# A minibinder against a hemerythrin-like domain

The starting design is a 67-residue minibinder that sets three strands and nearby loops against the helices and a loop of its target, a hemerythrin-like domain-containing protein from an Acidobacteriota bacterium. All structures and outcomes here are computed predictions, untested by experiment.

Target sequence: MANQCIQHLLEEHRAAERVLDAFDAFLDRLEASPAWTAAHEEAFAPIRAFLAGHWPAHRQKEEQLFFPVLEAFLPRDAGPLEVLRGEFEEIAGETDRVLLSANLIAHGGVHAKTLHAFQRAARALCQLLRDHIYKVDRVLFPMVARQLPPEKDGELLAAMHAAGRSRATAGFRMRSS

Starting binder: NDKEKFSEKDAELVRRKLGVDEDKEVKKVEIGGKIFIQVKSDNPAYFRLLAVVPEEDFKKGKFSPLR

This is the structural model for those sequences.
């Protein structure tokens, strides 16, 4: 009777929140003692993996698999779906800024302007992600929980698992540039 | 997009109760007896969702922000 596809997405939200807590702690340490050592790279590695891989995969599940269910009774181009689609783009933009500035620091050294850009983008990103998760958890999921038949739930869960397998298989690629 | 506009009086109430600056655009989307209250972001391409309010509670002025 429980919606397994929603539980799947909720578990990813809890995992994301744990990464965001680690990110805040990383940022707090960086603010208190500006440096970018091997220890910083080690601590940032799981945050980078989340931003570059896990979050985009989660976005794909929400946007491509879950949102079409909501479009049966929510406008596609207005209201909460309009808001959340905009948030996906804002999150992507701040993610790009975070990853770019982290890369510049790691290879070009700790400079005040680059460090400030990193910390500003990172704090904005953490807030965007938390606010997005909150709205999906508290506003959208309750709407679907009363409206999703068990057969459709099973189809969505299978599609979410299939998307995960496709992404894992595609992960071994030669990078250019 | 007249359906998404608040009356002048309601827009003033919304800005006051939800702490929205006077120069920020607010709009509504009515779905299933609820009002989704949105505000223009600092990036003018986007909106933020501020509140989801049952219609009866909105009429009574009984609402607060999501966060």
């Amino acid at each position: 009777m429980a919606n397994q596809c929603i539980q799947h997405l909720l578990e990813e939200h809890r995992a994301a929140e744990r990464v965001l807590d680690a990110f805040d702690a990383f940022l707090d340490r960086l603010e208190a003692s500006p440096a970018w050592t091997a220890a910083h790279e080690e601590a940032f590695a799981p945050i980078r993996a989340f931003l570059a891989g896990h979050w985009p995969a989660h976005r794909q599940k929400e946007e491509q698999l879950f949102f079409p269910v909501l479009e049966a009774f929510l406008p596609r181009d207005a209201g909460p779906l309009e808001v959340l689609r905009g948030e996906f783009e804002e999150i992507a933009g701040e993610t790009d800024r975070v990853l770019l500035s982290a890369n510049l620091i790691a290879h070009g050294g700790v400079h005040a302007k680059t460090l400030h850009a990193f910390q500003r983008a990172a704090r904005a990103l953490c807030q965007l992600l938390r606010d997005h998760i909150y709205k999906v958890d508290r506003v959208l999921f309750p709407m679907v929980a009363r409206q999703l038949p068990p057969e459709k739930d099973g189809e969505l869960l299978a599609a979410m698992h299939a998307a995960g397998r496709s992404r894992a298989t595609a992960g071994f690629r030669m990078r250019s540039s | 997009n007249d359906k998404e506009k608040f009356s002048e009086k309601d827009a003033e109430l919304v800005r006051r109760k939800l702490g929205v600056d006077e120069d920020k655009e607010v709009k509504k989307v009515e779905i299933g007896g609820k009002i989704f209250i949105q505000v223009k972001s600092d990036n003018p391409a986007y909106f933020r969702l501020l509140a989801v309010v049952p219609e009866e509670d909105f009429k009574k002025g009984k609402f607060s922000p999501l966060r």

The binder's first strand runs along the target loop, its second reaches target Pro80 and Met143, and its third covers target Val83, Lys135 and Val139. Binder Lys27, Arg48 and Arg67 form salt bridges with target Glu82, Glu90 and Asp131, respectively.

## The strands and the tail

In the binder's third strand, p.Leu49Trp replaces a leucine resting against target Val83 and Lys135. The change is expected to lower affinity sharply. No reliable binding pose emerges, perhaps because the indole is too bulky for this site.

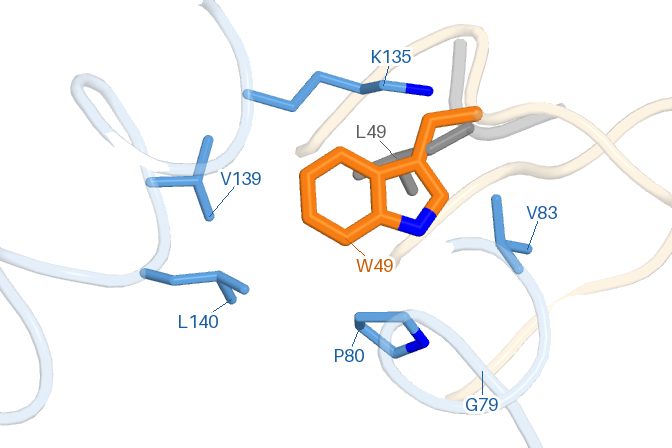
Binder p.Leu49Trp near target Val83, Lys135 and Val139, with the old side chain gray, the new one orange and target residues blue. These views use one predicted model apiece and draw its polar contacts as dashes; the text counts only contacts that most of the models share.

The mutant p.Phe36Val + p.Arg67Phe alters a ring touching target Pro80 and Met143, and a terminal arginine touching target Asp131 and Tyr134. The result for predicted binding is a heavy loss relative to the starting design. The binder cannot be placed with confidence; lost packing, lost charge or both may be responsible.

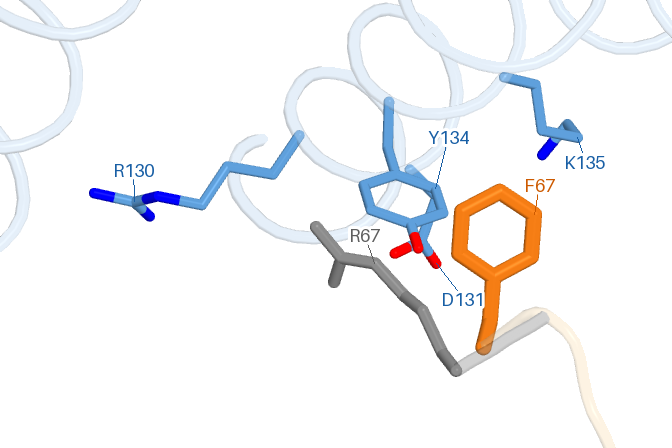
Binder p.Arg67Phe, laid onto the earlier pose, near target Asp131 and Tyr134.

## The binder's helix and loops

The change p.Ala11Ile enlarges a helix residue with no stable target contact. What it produces is tighter predicted binding, and this mutant becomes the current lead. Ile11 makes no stable contact either, but binder Val29 now meets target Ala78, Gln38 hydrogen-bonds to target Glu82, and Tyr46 reaches target Glu89, while Ile31 leaves target Leu74. The effect is probably indirect, through the binder's own packing.

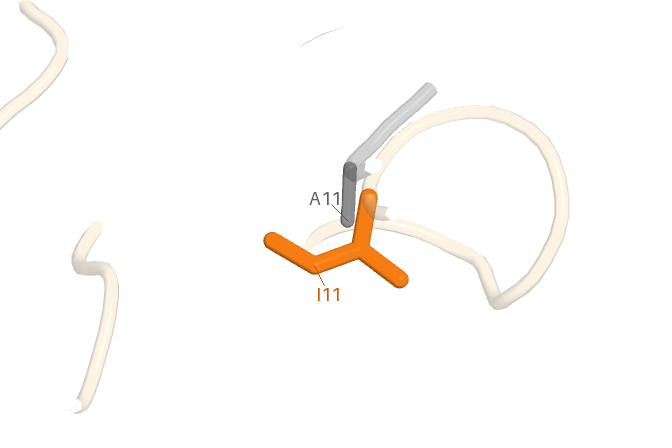
Binder p.Ala11Ile, with no target residue close enough to draw.

Next, p.Tyr46Phe removes the hydroxyl from a loop residue lying over target Gly86, Glu89 and Glu90. It makes little difference to predicted complex formation and is not kept. Phenylalanine retains those contacts, suggesting that the ring does the work where glycine leaves room on the target helix.

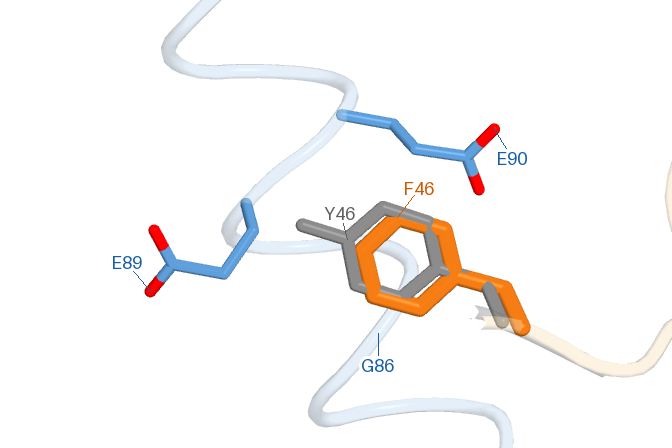
Binder p.Tyr46Phe beside target Gly86, Glu89 and Glu90.

The pair p.Gly32Leu + p.Asp42Lys changes loop residues that lack steady target contacts. It is expected to raise affinity, and both changes join the current lead. Leu32 grazes target Met143, while Lys42 finds no steady partner. Binder Lys27 gains a hydrogen bond to the backbone of target Asp77, and Leu66 reaches target Lys135. Added nonpolar surface or a more positive charge facing an acidic site could help, but neither change is isolated.

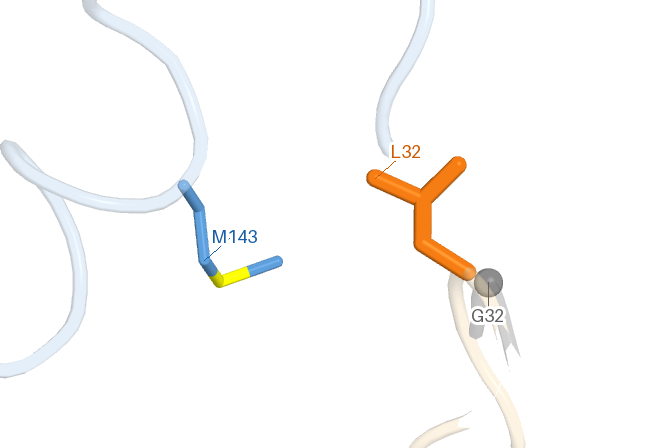
Binder p.Gly32Leu near target Met143.

## The strands facing the target loop and helices

With p.Val29Phe + p.Leu49Tyr, rings replace the valine on target Ala78 and Gly79 and the leucine on target Val83 and Lys135. Predicted binding falls far below that of the current lead. No dependable pose is found. Crowding at position 49 would fit the tryptophan result, although Phe29 may also interfere.

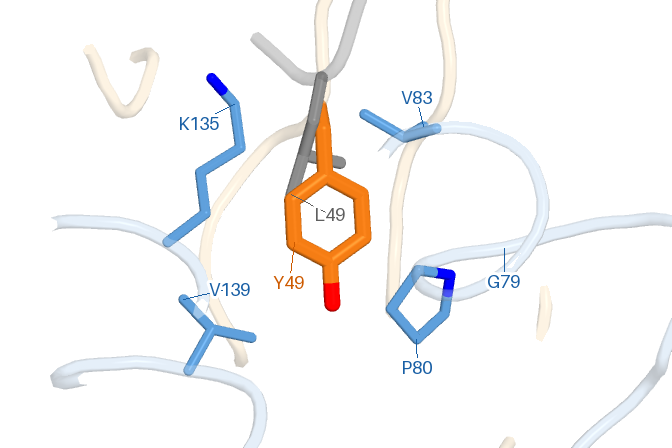
Binder p.Leu49Tyr near target Val83, Lys135 and Val139.

The mutant p.Val29Lys + p.Arg67Lys changes that same valine and the arginine paired with target Asp131. It produces much weaker modelled binding. Lys29 keeps target Ala78 but loses Gly79, Lys67 only brushes target Asp131, and binder Leu66 leaves target Lys135. A charge may be unwelcome in the close packing at position 29, and lysine may mimic arginine poorly; the effects cannot be separated.

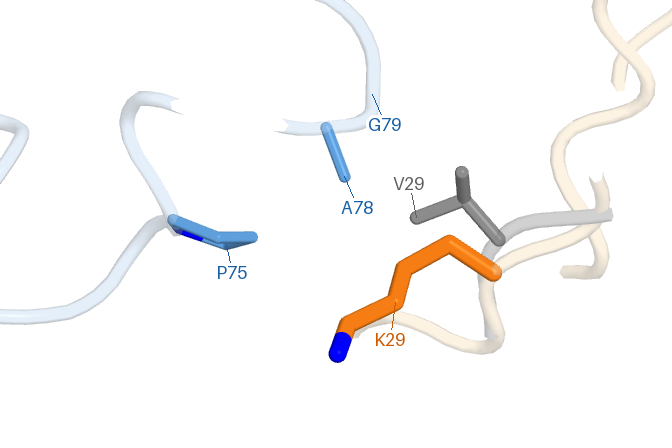
Binder p.Val29Lys beside target Pro75, Ala78 and Gly79.

In p.Phe36Met + p.Arg48Ile, the old phenylalanine touches target Pro80 and Met143, while the arginine, in the current lead, just skims target Val83. The predicted consequence for complex formation is a large loss. Met36 keeps the ring's partners and adds target Gly79, and Ile48 has no stable contact. Binder Phe47 gains target Glu82, while Leu66 loses target Lys135. The contacts explain little, though losing a rigid ring or a positive charge could matter.

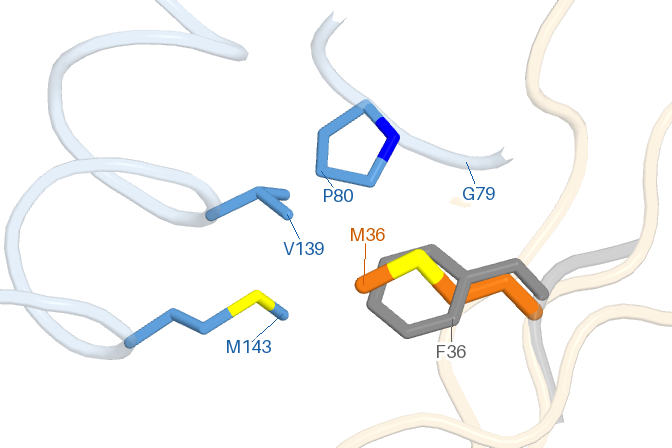
Binder p.Phe36Met near target Gly79, Pro80 and Met143.

The changes p.Pro44Gly + p.Phe47Trp affect a loop proline without steady target contact and a strand residue at the fringe of target Glu82 and Val83. Together they are expected to raise affinity, and both enter the current lead. Trp47 settles against target Glu82, Gly44 has no steady partner, and binder Lys27 loses its bond to target Asp77. The broader ring, a freer loop or both may account for the gain.

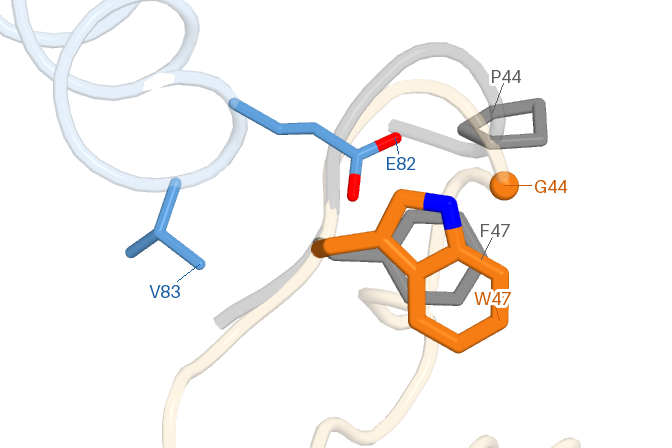
Binder p.Pro44Gly + p.Phe47Trp with target Glu82 and Val83.

## The ring over target Gly86

The mutant p.Lys24Ile + p.Tyr46Phe alters a loop lysine with no stable target contact and the ring on target Gly86, Glu89 and Glu90. The result is a steep loss in predicted binding against the current lead. No trustworthy pose remains. Since Phe46 is tolerated in an earlier lead, suspicion falls on Ile24, which might disturb the binder's fold.

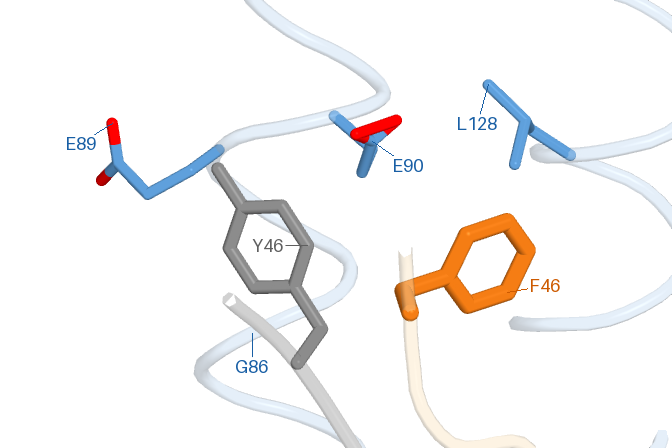
Binder p.Tyr46Phe with target Gly86, Glu89, Glu90 and Leu128.

In p.Lys28Ile + p.Tyr46Phe, the same ring change accompanies one at a first-strand lysine lacking steady target contact. This produces essentially unaltered predicted binding, and neither is kept. Ile28 gains no partner, and Phe46 loses target Glu89. Binder Lys27, Leu32 and Phe36 pick up target Asp77, Leu74 and Gly79, respectively, while binder Val29 and Gln38 stop packing against that glycine. These shifts may cancel.

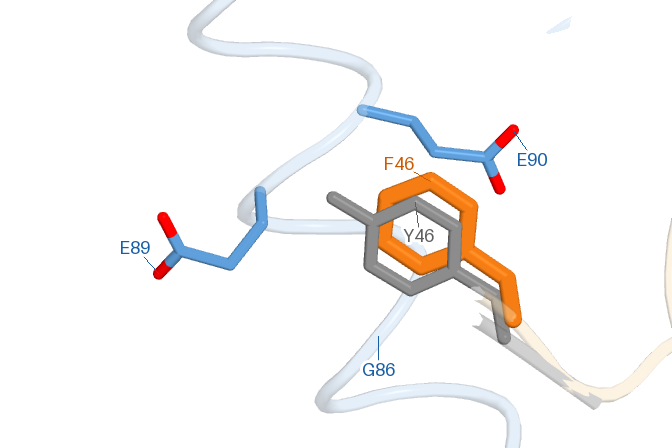
The p.Tyr46Phe change of this pair, near target Gly86, Glu89 and Glu90.

Alone in the current lead, p.Tyr46Phe again alters the ring over target Gly86, Glu89 and Glu90. Predicted complex formation is about the same, so tyrosine stays. The contacts persist, which suggests a dispensable hydroxyl and further implicates Ile24, alone or in combination, in the earlier loss.

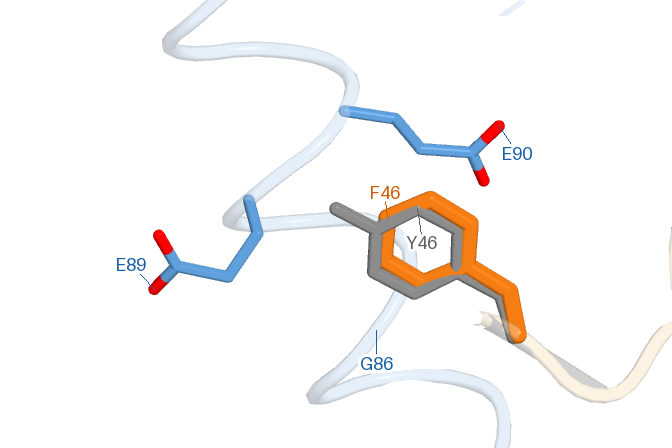
Binder p.Tyr46Phe against target Gly86, Glu89 and Glu90.

The mutant p.Tyr46Phe + p.Phe63Ile also replaces a loop phenylalanine with no steady target contact. It is expected to leave affinity roughly intact and is not carried forward. Phe46 holds the same partners and Ile63 gains none, so position 63 seems not to need a ring.

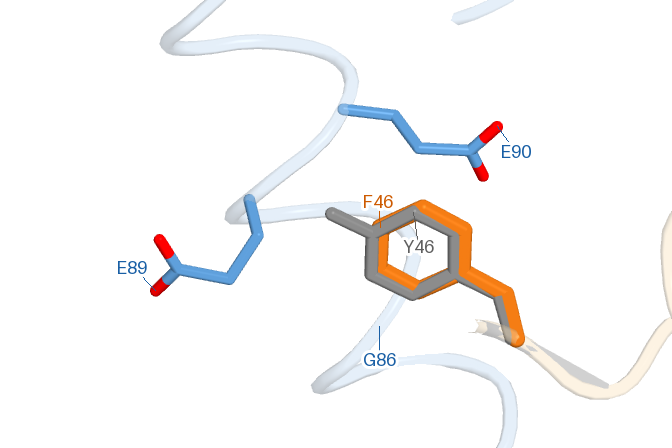
Target Gly86, Glu89 and Glu90 around binder p.Tyr46Phe.

## The edges and centre of the interface

With p.Leu32Val + p.Arg67Leu, the old leucine lightly touches target Leu74 and Met143, and the arginine now rests on target Tyr134 without a steady salt bridge. Predicted binding is on a par with the current lead, which stands. Val32 has no stable contact, while Leu67 lies against target Asp131 and Tyr134. In this background, nonpolar packing apparently serves at the tail.

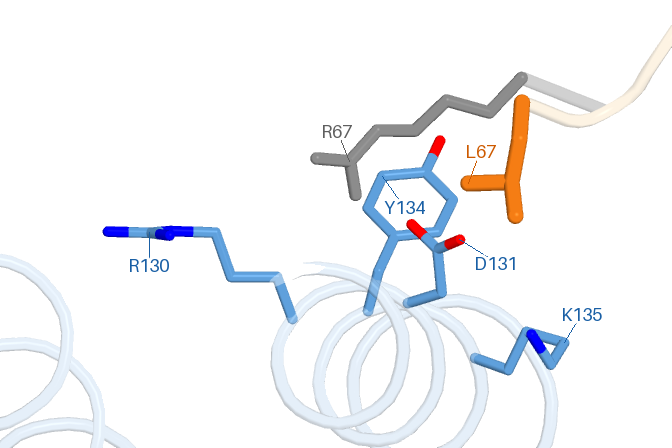
Binder p.Arg67Leu near target Asp131 and Tyr134.

The pair p.Gln38Tyr + p.Leu49Trp replaces a glutamine hydrogen-bonded to target Glu82 and the Gly79 backbone, and the leucine on target Val83 and Lys135. It produces far weaker predicted binding. Tyr38 keeps the backbone bond but loses the one to Glu82. Trp49 adds target Pro80 and Val139, binder Ile31 also reaches Pro80, and Trp47 leaves Glu82. The bulky rings probably distort the fit despite their added contacts.

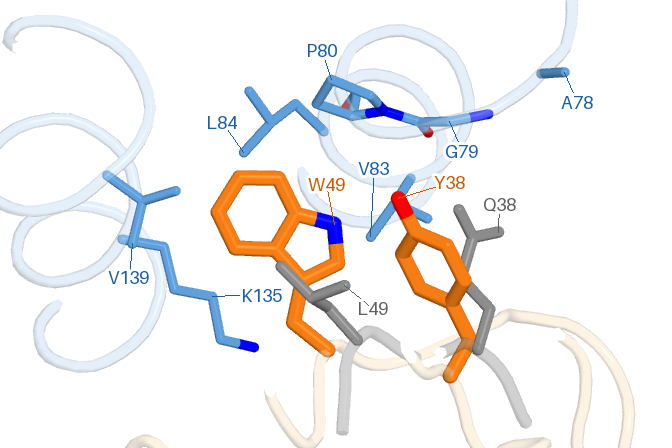
Binder p.Gln38Tyr + p.Leu49Trp near target Gly79, Pro80, Val83, Lys135 and Val139.

The mutant p.Phe36Trp + p.Tyr46His exchanges the ring on target Pro80 and Met143 and the ring over target Gly86. The computed consequence for complex formation is a large loss. Trp36 adds target Gly79 and Val139, His46 keeps its partners, and binder Leu32 gains target Met143. However, binder Gln38, Val52 and Leu66 lose packing against target Gly79, Val139 and Lys135, respectively. Tryptophan may displace its neighbours, or the more polar histidine may cover its patch less well.

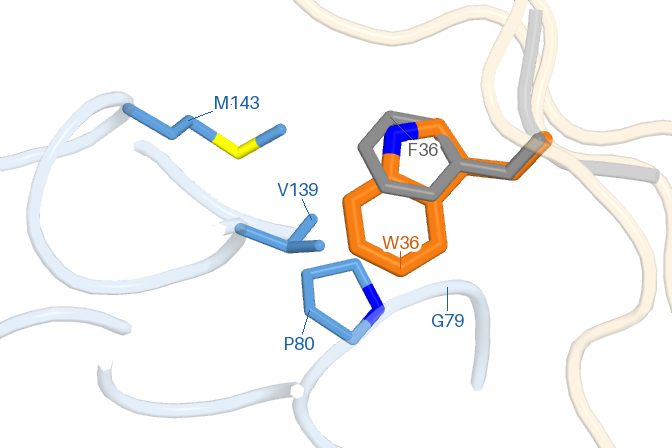
Binder p.Phe36Trp near target Gly79, Pro80, Val139 and Met143.

## The whole interface

The best design carries p.Ala11Ile + p.Gly32Leu + p.Asp42Lys + p.Pro44Gly + p.Phe47Trp. It is predicted to bind far better than the start, with a confidently modelled interface.

Final binder: NDKEKFSEKDIELVRRKLGVDEDKEVKKVEILGKIFIQVKSKNGAYWRLLAVVPEEDFKKGKFSPLR

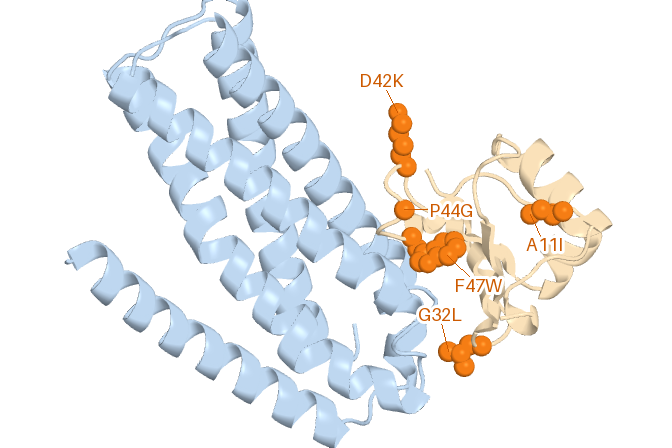
The final complex, with the target pale blue, the binder pale orange and side chains that differ from the start as orange spheres.

The predictions favor a nonpolar centre of well-matched size: binder Val29 on target Ala78 and Gly79, Phe36 on target Pro80 and Met143, Leu49 on target Val83 and Lys135, and Val52 and Leu66 on target Val139. Around it, binder Gln38 supplies hydrogen bonds, and Lys27 and Arg48 pair with target Glu82 and Glu90, though none of these polar residues is tested alone. Position 46 takes tyrosine or phenylalanine, and position 67 tolerates leucine alongside Val32.

Beyond that centre, the predictions favor Ile11, Leu32 with Lys42, and Gly44 with Trp47, so positions without target contact deserve attention too. They disfavor large aromatics at position 49. On the weaker evidence of paired changes, they also argue against replacing binder Lys24, Val29, Phe36, Gln38 or Arg48, even when the mutant gains contacts.